Scientist: The target is an Xcc1710-like domain-containing protein from Pseudomonadota, possibly just one domain of it: MRAKRRPVNVDRRTFVKIHLDTGDGRRLIRGYDPGRLRIDDLVYEHSVILMPDEVVPDWRPRHFGELDATSLAELAAGSPEIILLGTGGVLRFPPPAWLAPFMQARIGVECMDTAAACRTYNLLMSEGRRVAAGLLLADPPP

The starting design is a 72-residue minibinder: GEEESENEVFYRIYSYYRRQGDPVEAFQRAEELYERLERAGPEDKERILAELRVLGQRDPERFVEEVEAILA

The two are predicted to dock like this:
Amino acid sequence: MRAKRRPVNVDRRTFVKIHLDTGDGRRLIRGYDPGRLRIDDLVYEHSVILMPDEVVPDWRPRHFGELDATSLAELAAGSPEIILLGTGGVLRFPPPAWLAPFMQARIGVECMDTAAACRTYNLLMSEGRRVAAGLLLADPPP
Amino acid sequence: GEEESENEVFYRIYSYYRRQGDPVEAFQRAEELYERLERAGPEDKERILAELRVLGQRDPERFVEEVEAILA
């Protein structure tokens, strides 16, 4: 099932607001709840990749347990200078061996829970950095 | 799980050196620590990683001192 890309009438009051100093017209993450991500006026209900120049709305892993080296390596597309991995409701740590393609390309990687990744993404974008983010919106089932 | 706990120590070492500049060098420093732990044997490796995990969470200055002592 593909992730939804089109807005459902956005209810801004139901999201945890994520606000930083914004430049007009820049892509900003406006809110994050488990399973729901608002970027500008669009709501995504599936994992996404935020490339420096575009949003990829249907990143295959639904949660950390489905992440693998191939899906992680996709974050290097678009030649970012830094990659953020939002691991869901809590910080999780992928096998370090999966970072090898990023090291070969000299790309920094930071792992954090998804709420922190959203805040960090907005900050780095406001600084004009070329950032990519893989945002896992759900946690593995118990 | 237990594998994620061991990954945590790796990423904490990587992040510490990553702040100082080059991500490749930071990654190599974390790999070097694990190589030295492998040479110490499985019992000592397990004990040292458990200690480092606790230090990383509770006493970052001592965490760094211990990591640098292992790498010295």

Where does it sit?

Colleague: Its first two helices cover a largely hydrophobic patch formed by target F93, P94, P96, L99 and M103, with R106 and a strand carrying V109 and C111 alongside. Every structure and outcome here is computed rather than measured.

Scientist: Do the mutations N7S and Y11F together improve binding?

Colleague: No, predicted binding is worse. In binder helix 1, N7 and Y11 hydrogen-bond to the backbone of target F93 and P94, respectively. Phenylalanine keeps the ring contacts but lacks the bonding hydroxyl, while the shorter serine loses both its bond and target P96. Either mutation could be responsible.

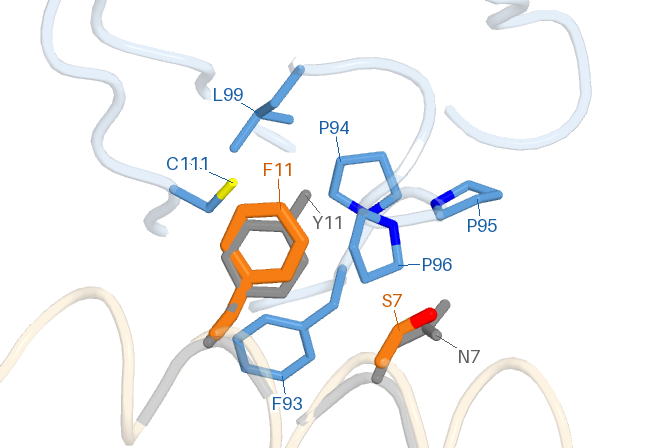
Y11F and N7S near target F93, P94 and P96, with old side chains gray, new ones orange and target residues blue. In every panel, a dashed line is a polar contact in that particular model; only those that persist from model to model count as bonds in the text.

Scientist: Does the Y14V variant bind less or more avidly than the starting design?

Colleague: Far less avidly, by prediction. Y14 in helix 1 touches target M103 and hydrogen-bonds to the V109 backbone. With valine, the binder cannot be placed reliably, probably because it lacks both the reach and the hydroxyl.

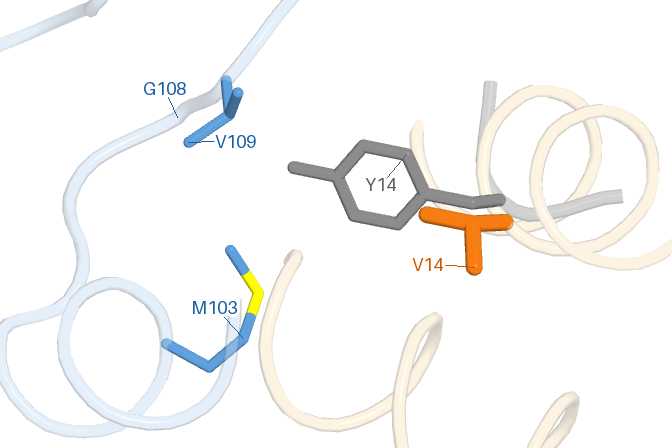
Y14V beside target M103, G108 and V109.

Scientist: What does E4I do to affinity?

Colleague: Predicted affinity holds steady, so the starting design remains the running best. E4 in helix 1 only grazes target F64, R92 and F93, and isoleucine makes no lasting contact. Target P96 gains binder Y34 and loses N7, Y11 and F27, without net benefit.

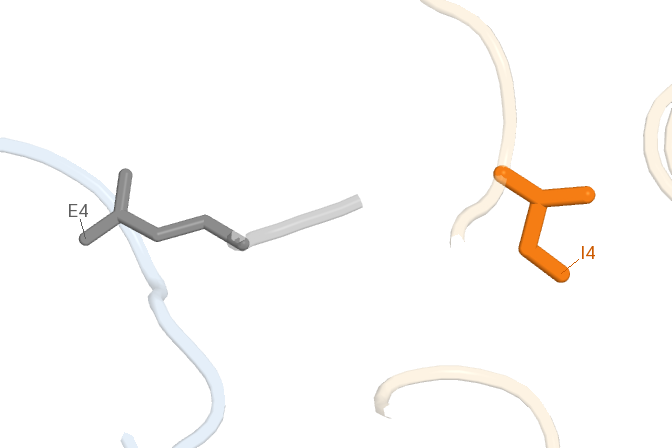
E4I, with the old binder laid onto the new pose and no target residue close enough to draw.

Scientist: Does Y14I with V24E improve binding?

Colleague: No, predicted binding is much worse, with no dependable docking. Isoleucine cannot supply Y14's bond to target V109, and glutamate puts a charge where V24, in helix 2, meets target M103 and R106. Given Y14V, losing the tyrosine may be enough.

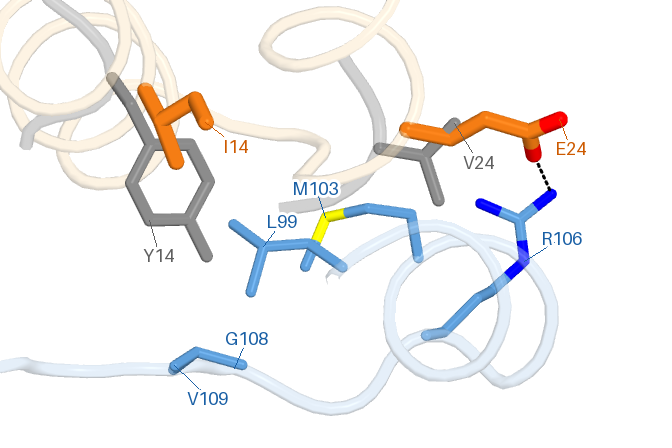
Y14I and V24E near target M103, R106 and V109.

Scientist: Does the variant with E3W and F10S bind less or more avidly?

Colleague: Far less avidly in the prediction, and its placement is uncertain. Both sit in helix 1, where E3 has no stable target contact but F10 rests against target P96. Losing that ring against proline is the likelier cause, though the pair doesn't isolate it.

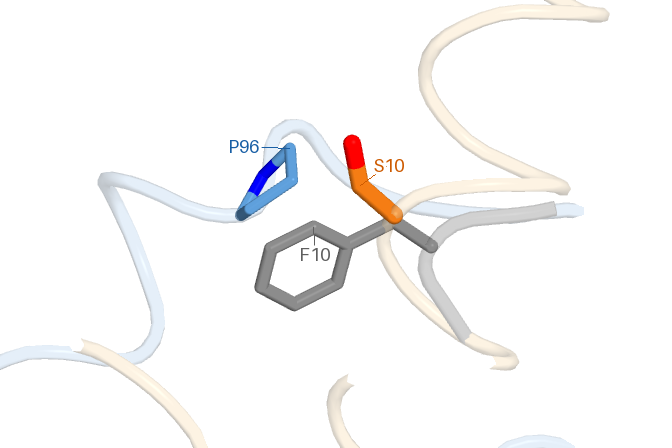
F10S beside target P96.

Scientist: What does E61R do to affinity?

Colleague: It raises predicted affinity and joins the running best. Neither residue at this helix 4 position holds a contact with the target. Target P96 gains binder Y34 and loses Y11 and F27, but E4I shows a similar shift without benefit, so the contacts don't explain the gain.

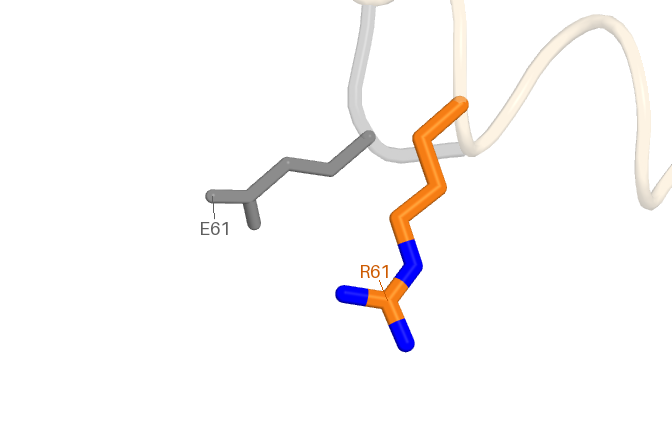
E61R, with the old binder overlaid on the new pose and no target residue near enough to show.

Scientist: Does adding F27Y and E38L improve binding?

Colleague: Yes, predicted binding improves, and both helix 2 mutations carry forward. Y27 keeps the ring contacts with target L99 and M103 and adds a hydrogen bond to the P96 backbone. Binder F10 also gains target L99. Position 38 engages the target neither before nor after, so the new bond is a plausible cause, but L38 may contribute.

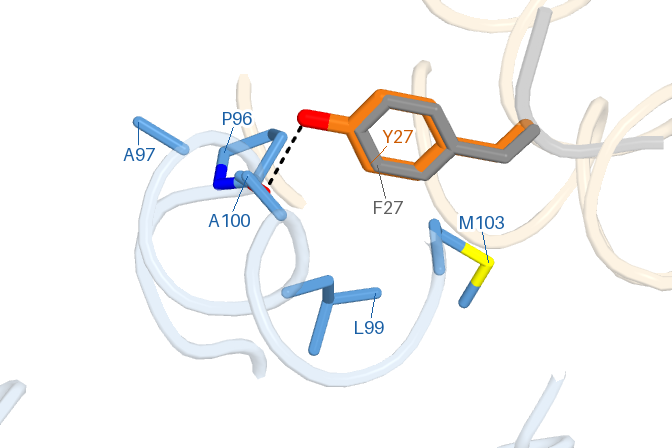
F27Y near target P96, L99 and M103.

Scientist: Does the E8Y variant bind less or more avidly than this running best?

Colleague: It is predicted to bind far less avidly. Both glutamate and tyrosine at this helix 1 position touch target F93, so the contacts leave the drop unexplained. Putting one aromatic ring beside another doesn't guarantee a gain.

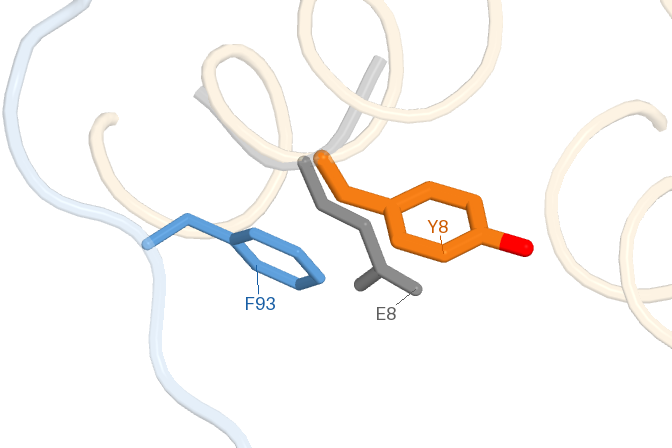
E8Y beside target F93.

Scientist: What do V24M and Y34Q do to affinity?

Colleague: They lower predicted affinity sharply. In helix 2, methionine keeps target M103 but trades R106 for Q104, while glutamine gives up Y34's contact with target P96. Either the longer side chain at 24 or the missing ring at 34 could spoil the fit.

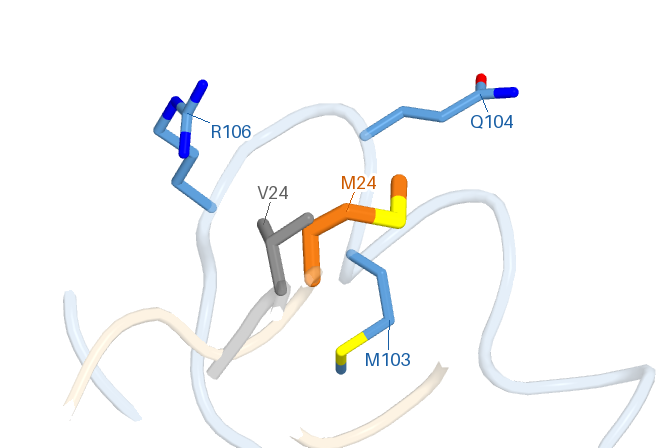
V24M near target M103, Q104 and R106.

Scientist: Does P23E improve binding?

Colleague: No, it's predicted to be roughly neutral and isn't kept. At the start of helix 2, glutamate retains target G108 but loses I107. Binder V24 also loses target M103, while binder E4 gains a hydrogen bond to the target F93 backbone, which may compensate.

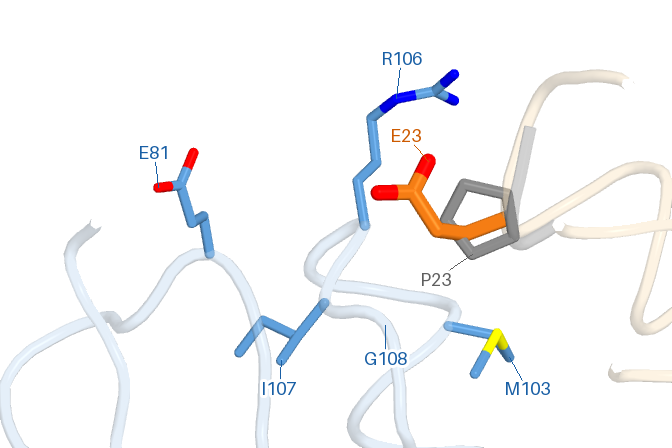
P23E near target R106, I107 and G108.

Scientist: Does the variant with F10L and D22K bind less or more avidly?

Colleague: Much less avidly, as modelled, with no convincing bound arrangement. Leucine removes F10's ring from target P96 and L99. Binder loop residue D22 forms a salt bridge with target R106, which lysine would be expected to repel. The two effects can't be separated.

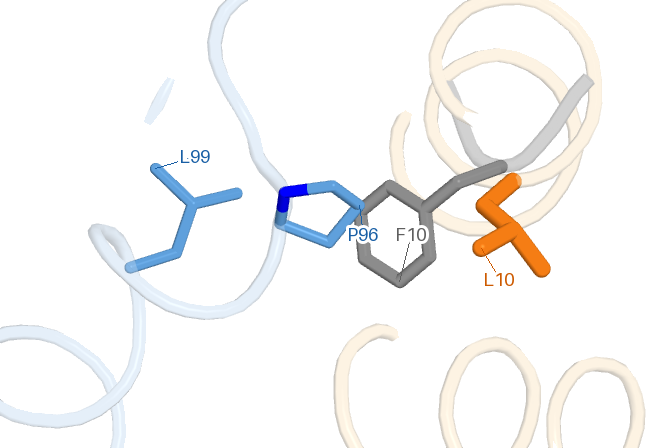
F10L beside target P96 and L99.

Scientist: What do S15V and Y34F do to affinity?

Colleague: Computed affinity falls steeply. Position 15 in helix 1 makes no persistent target contact either way, and F34 only brushes target P96, where tyrosine rests against it. Binder F10 also loses target L99, and binder P23 loses target I107. Either mutation might shift how the helices sit.

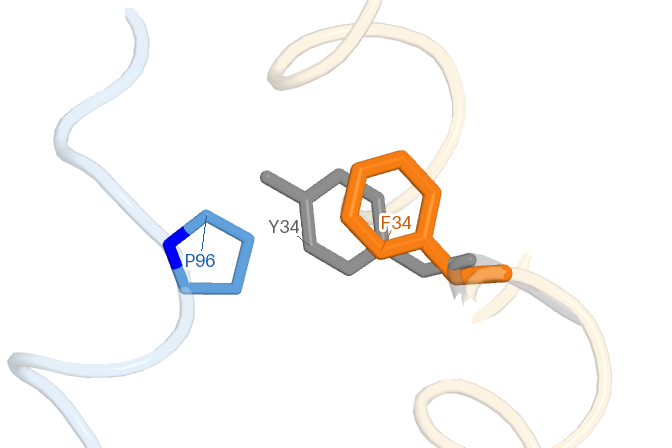
Y34F beside target P96.

Scientist: Does N7H improve binding?

Colleague: No, predicted binding is about the same, so N7 stays. Histidine preserves the backbone bond to target F93 and adds contacts with P94 and P95, while binder P23 loses target I107. Keeping that bond may matter more than touching extra surface.

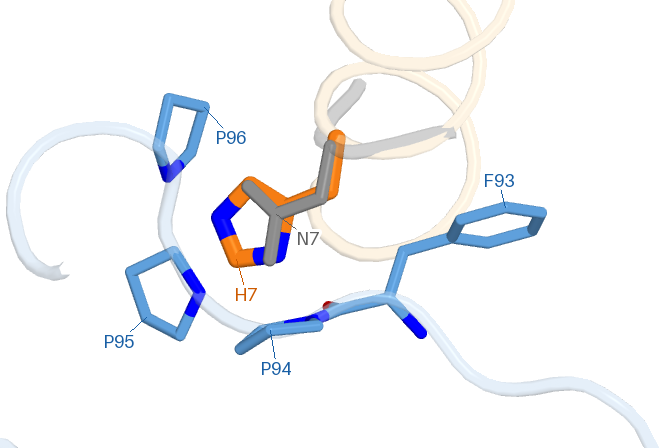
N7H near target F93, P94, P95 and P96.

Scientist: Does the variant with Y11V and V24D bind less or more avidly?

Colleague: Far less avidly, the prediction says, and no trustworthy placement emerges. Valine lacks the ring that spans target F93, P94, L99 and C111, and the hydroxyl that bonds to P94. Aspartate brings charge beside the target's nonpolar M103. Both could hurt.

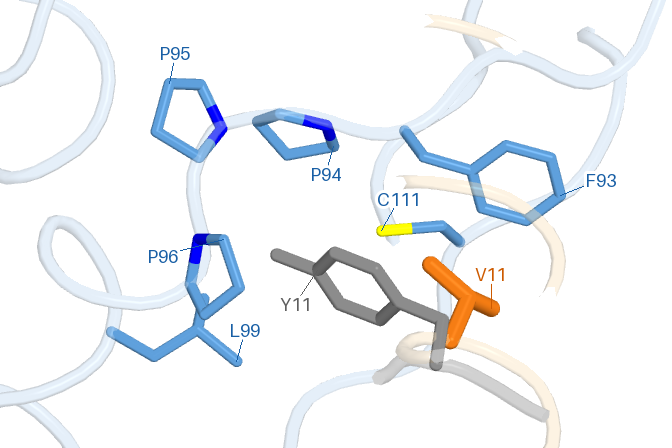
Y11V, with the variant laid onto the earlier design's pose, near target F93, P94, L99 and C111.

Scientist: What do E8K and Y27R do to affinity?

Colleague: They greatly lower predicted affinity. K8 still touches target F93, and R27 still meets target L99 and M103, but the bond to the P96 backbone disappears. That loss, or positive charge against hydrophobic surface at either position, could account for it.

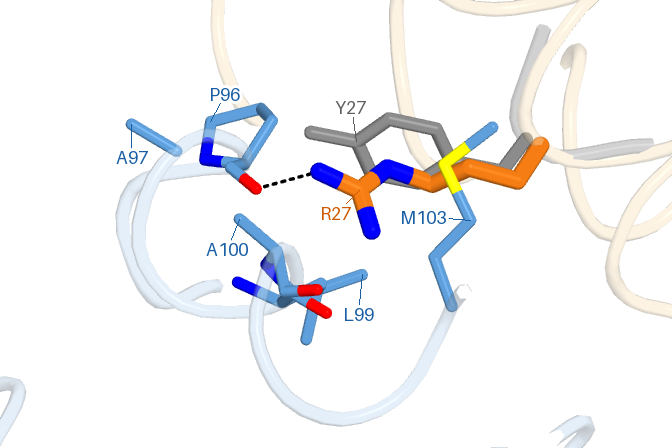
Y27R near target P96, L99 and M103.

Scientist: Does Q57R improve binding?

Colleague: No, it's computed as roughly neutral and isn't carried forward. Neither side chain at this helix 3 position settles against the target. Set beside E61R, it suggests that adding arginine away from the interface is no general recipe.

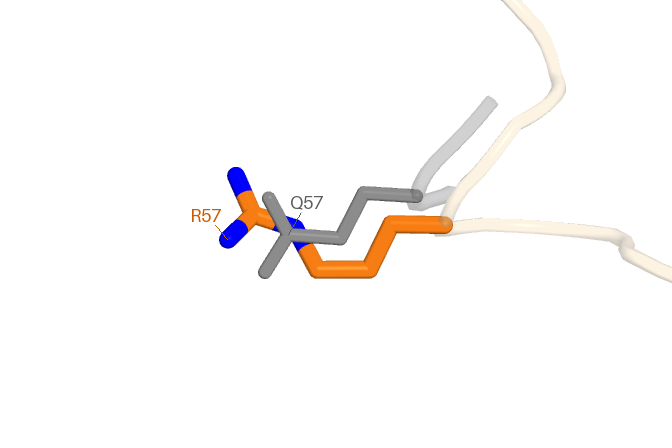
Q57R, with no target residue close enough to draw.

Scientist: Does the F10M variant bind less or more avidly than the running best?

Colleague: Far less avidly, by prediction. F10 lies against target P96 and L99, and with methionine the binder has no well-defined position. Methionine is hydrophobic but flexible, so this single mutation suggests that the flat, rigid ring matters.

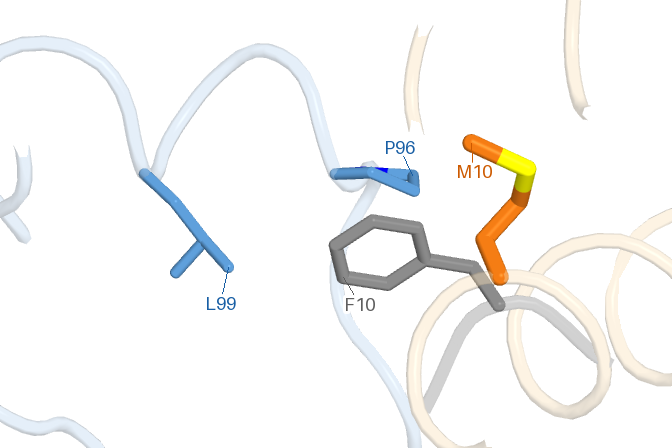
F10M beside target P96 and L99.

Scientist: Which design is best overall?

Colleague: The one carrying F27Y, E38L and E61R, which has a confidently modelled interface and better predicted binding than the start: GEEESENEVFYRIYSYYRRQGDPVEAYQRAEELYERLLRAGPEDKERILAELRVLGQRDPRRFVEEVEAILA

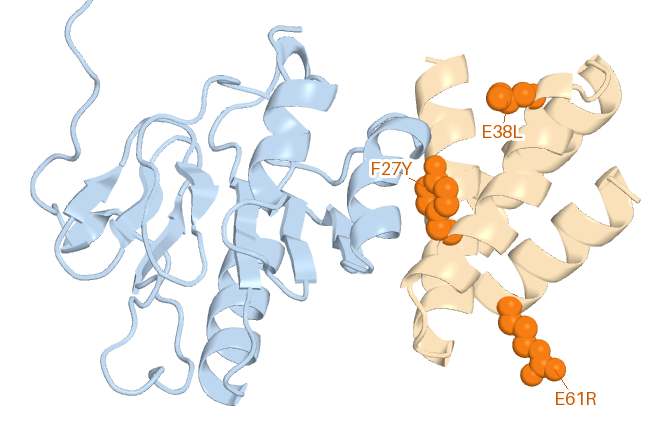
The whole final complex, with the target pale blue, the binder pale orange and side chains that differ from the start as orange spheres.

Scientist: So what does this target want from a binder?

Colleague: The predictions favor aromatic rings that cover its hydrophobic patch and also hydrogen-bond to its backbone. Binder Y11, Y14 and Y27 do both, bonding to target P94, V109 and P96, respectively. They also favor binder F10 and Y34 against target P96, and asparagine or histidine at binder position 7 to bond with target F93. The best design keeps E8 by target F93, V24 by target M103 and D22 paired with target R106, and it carries R61, whose benefit is unexplained.

The predictions argue most directly against valine at binder position 14, methionine at 10 and tyrosine at 8. They also discourage removing the tyrosines at 11, 27 and 34, reversing the charge at 22, and putting acidic or longer side chains at 24, though that evidence comes only from paired mutations.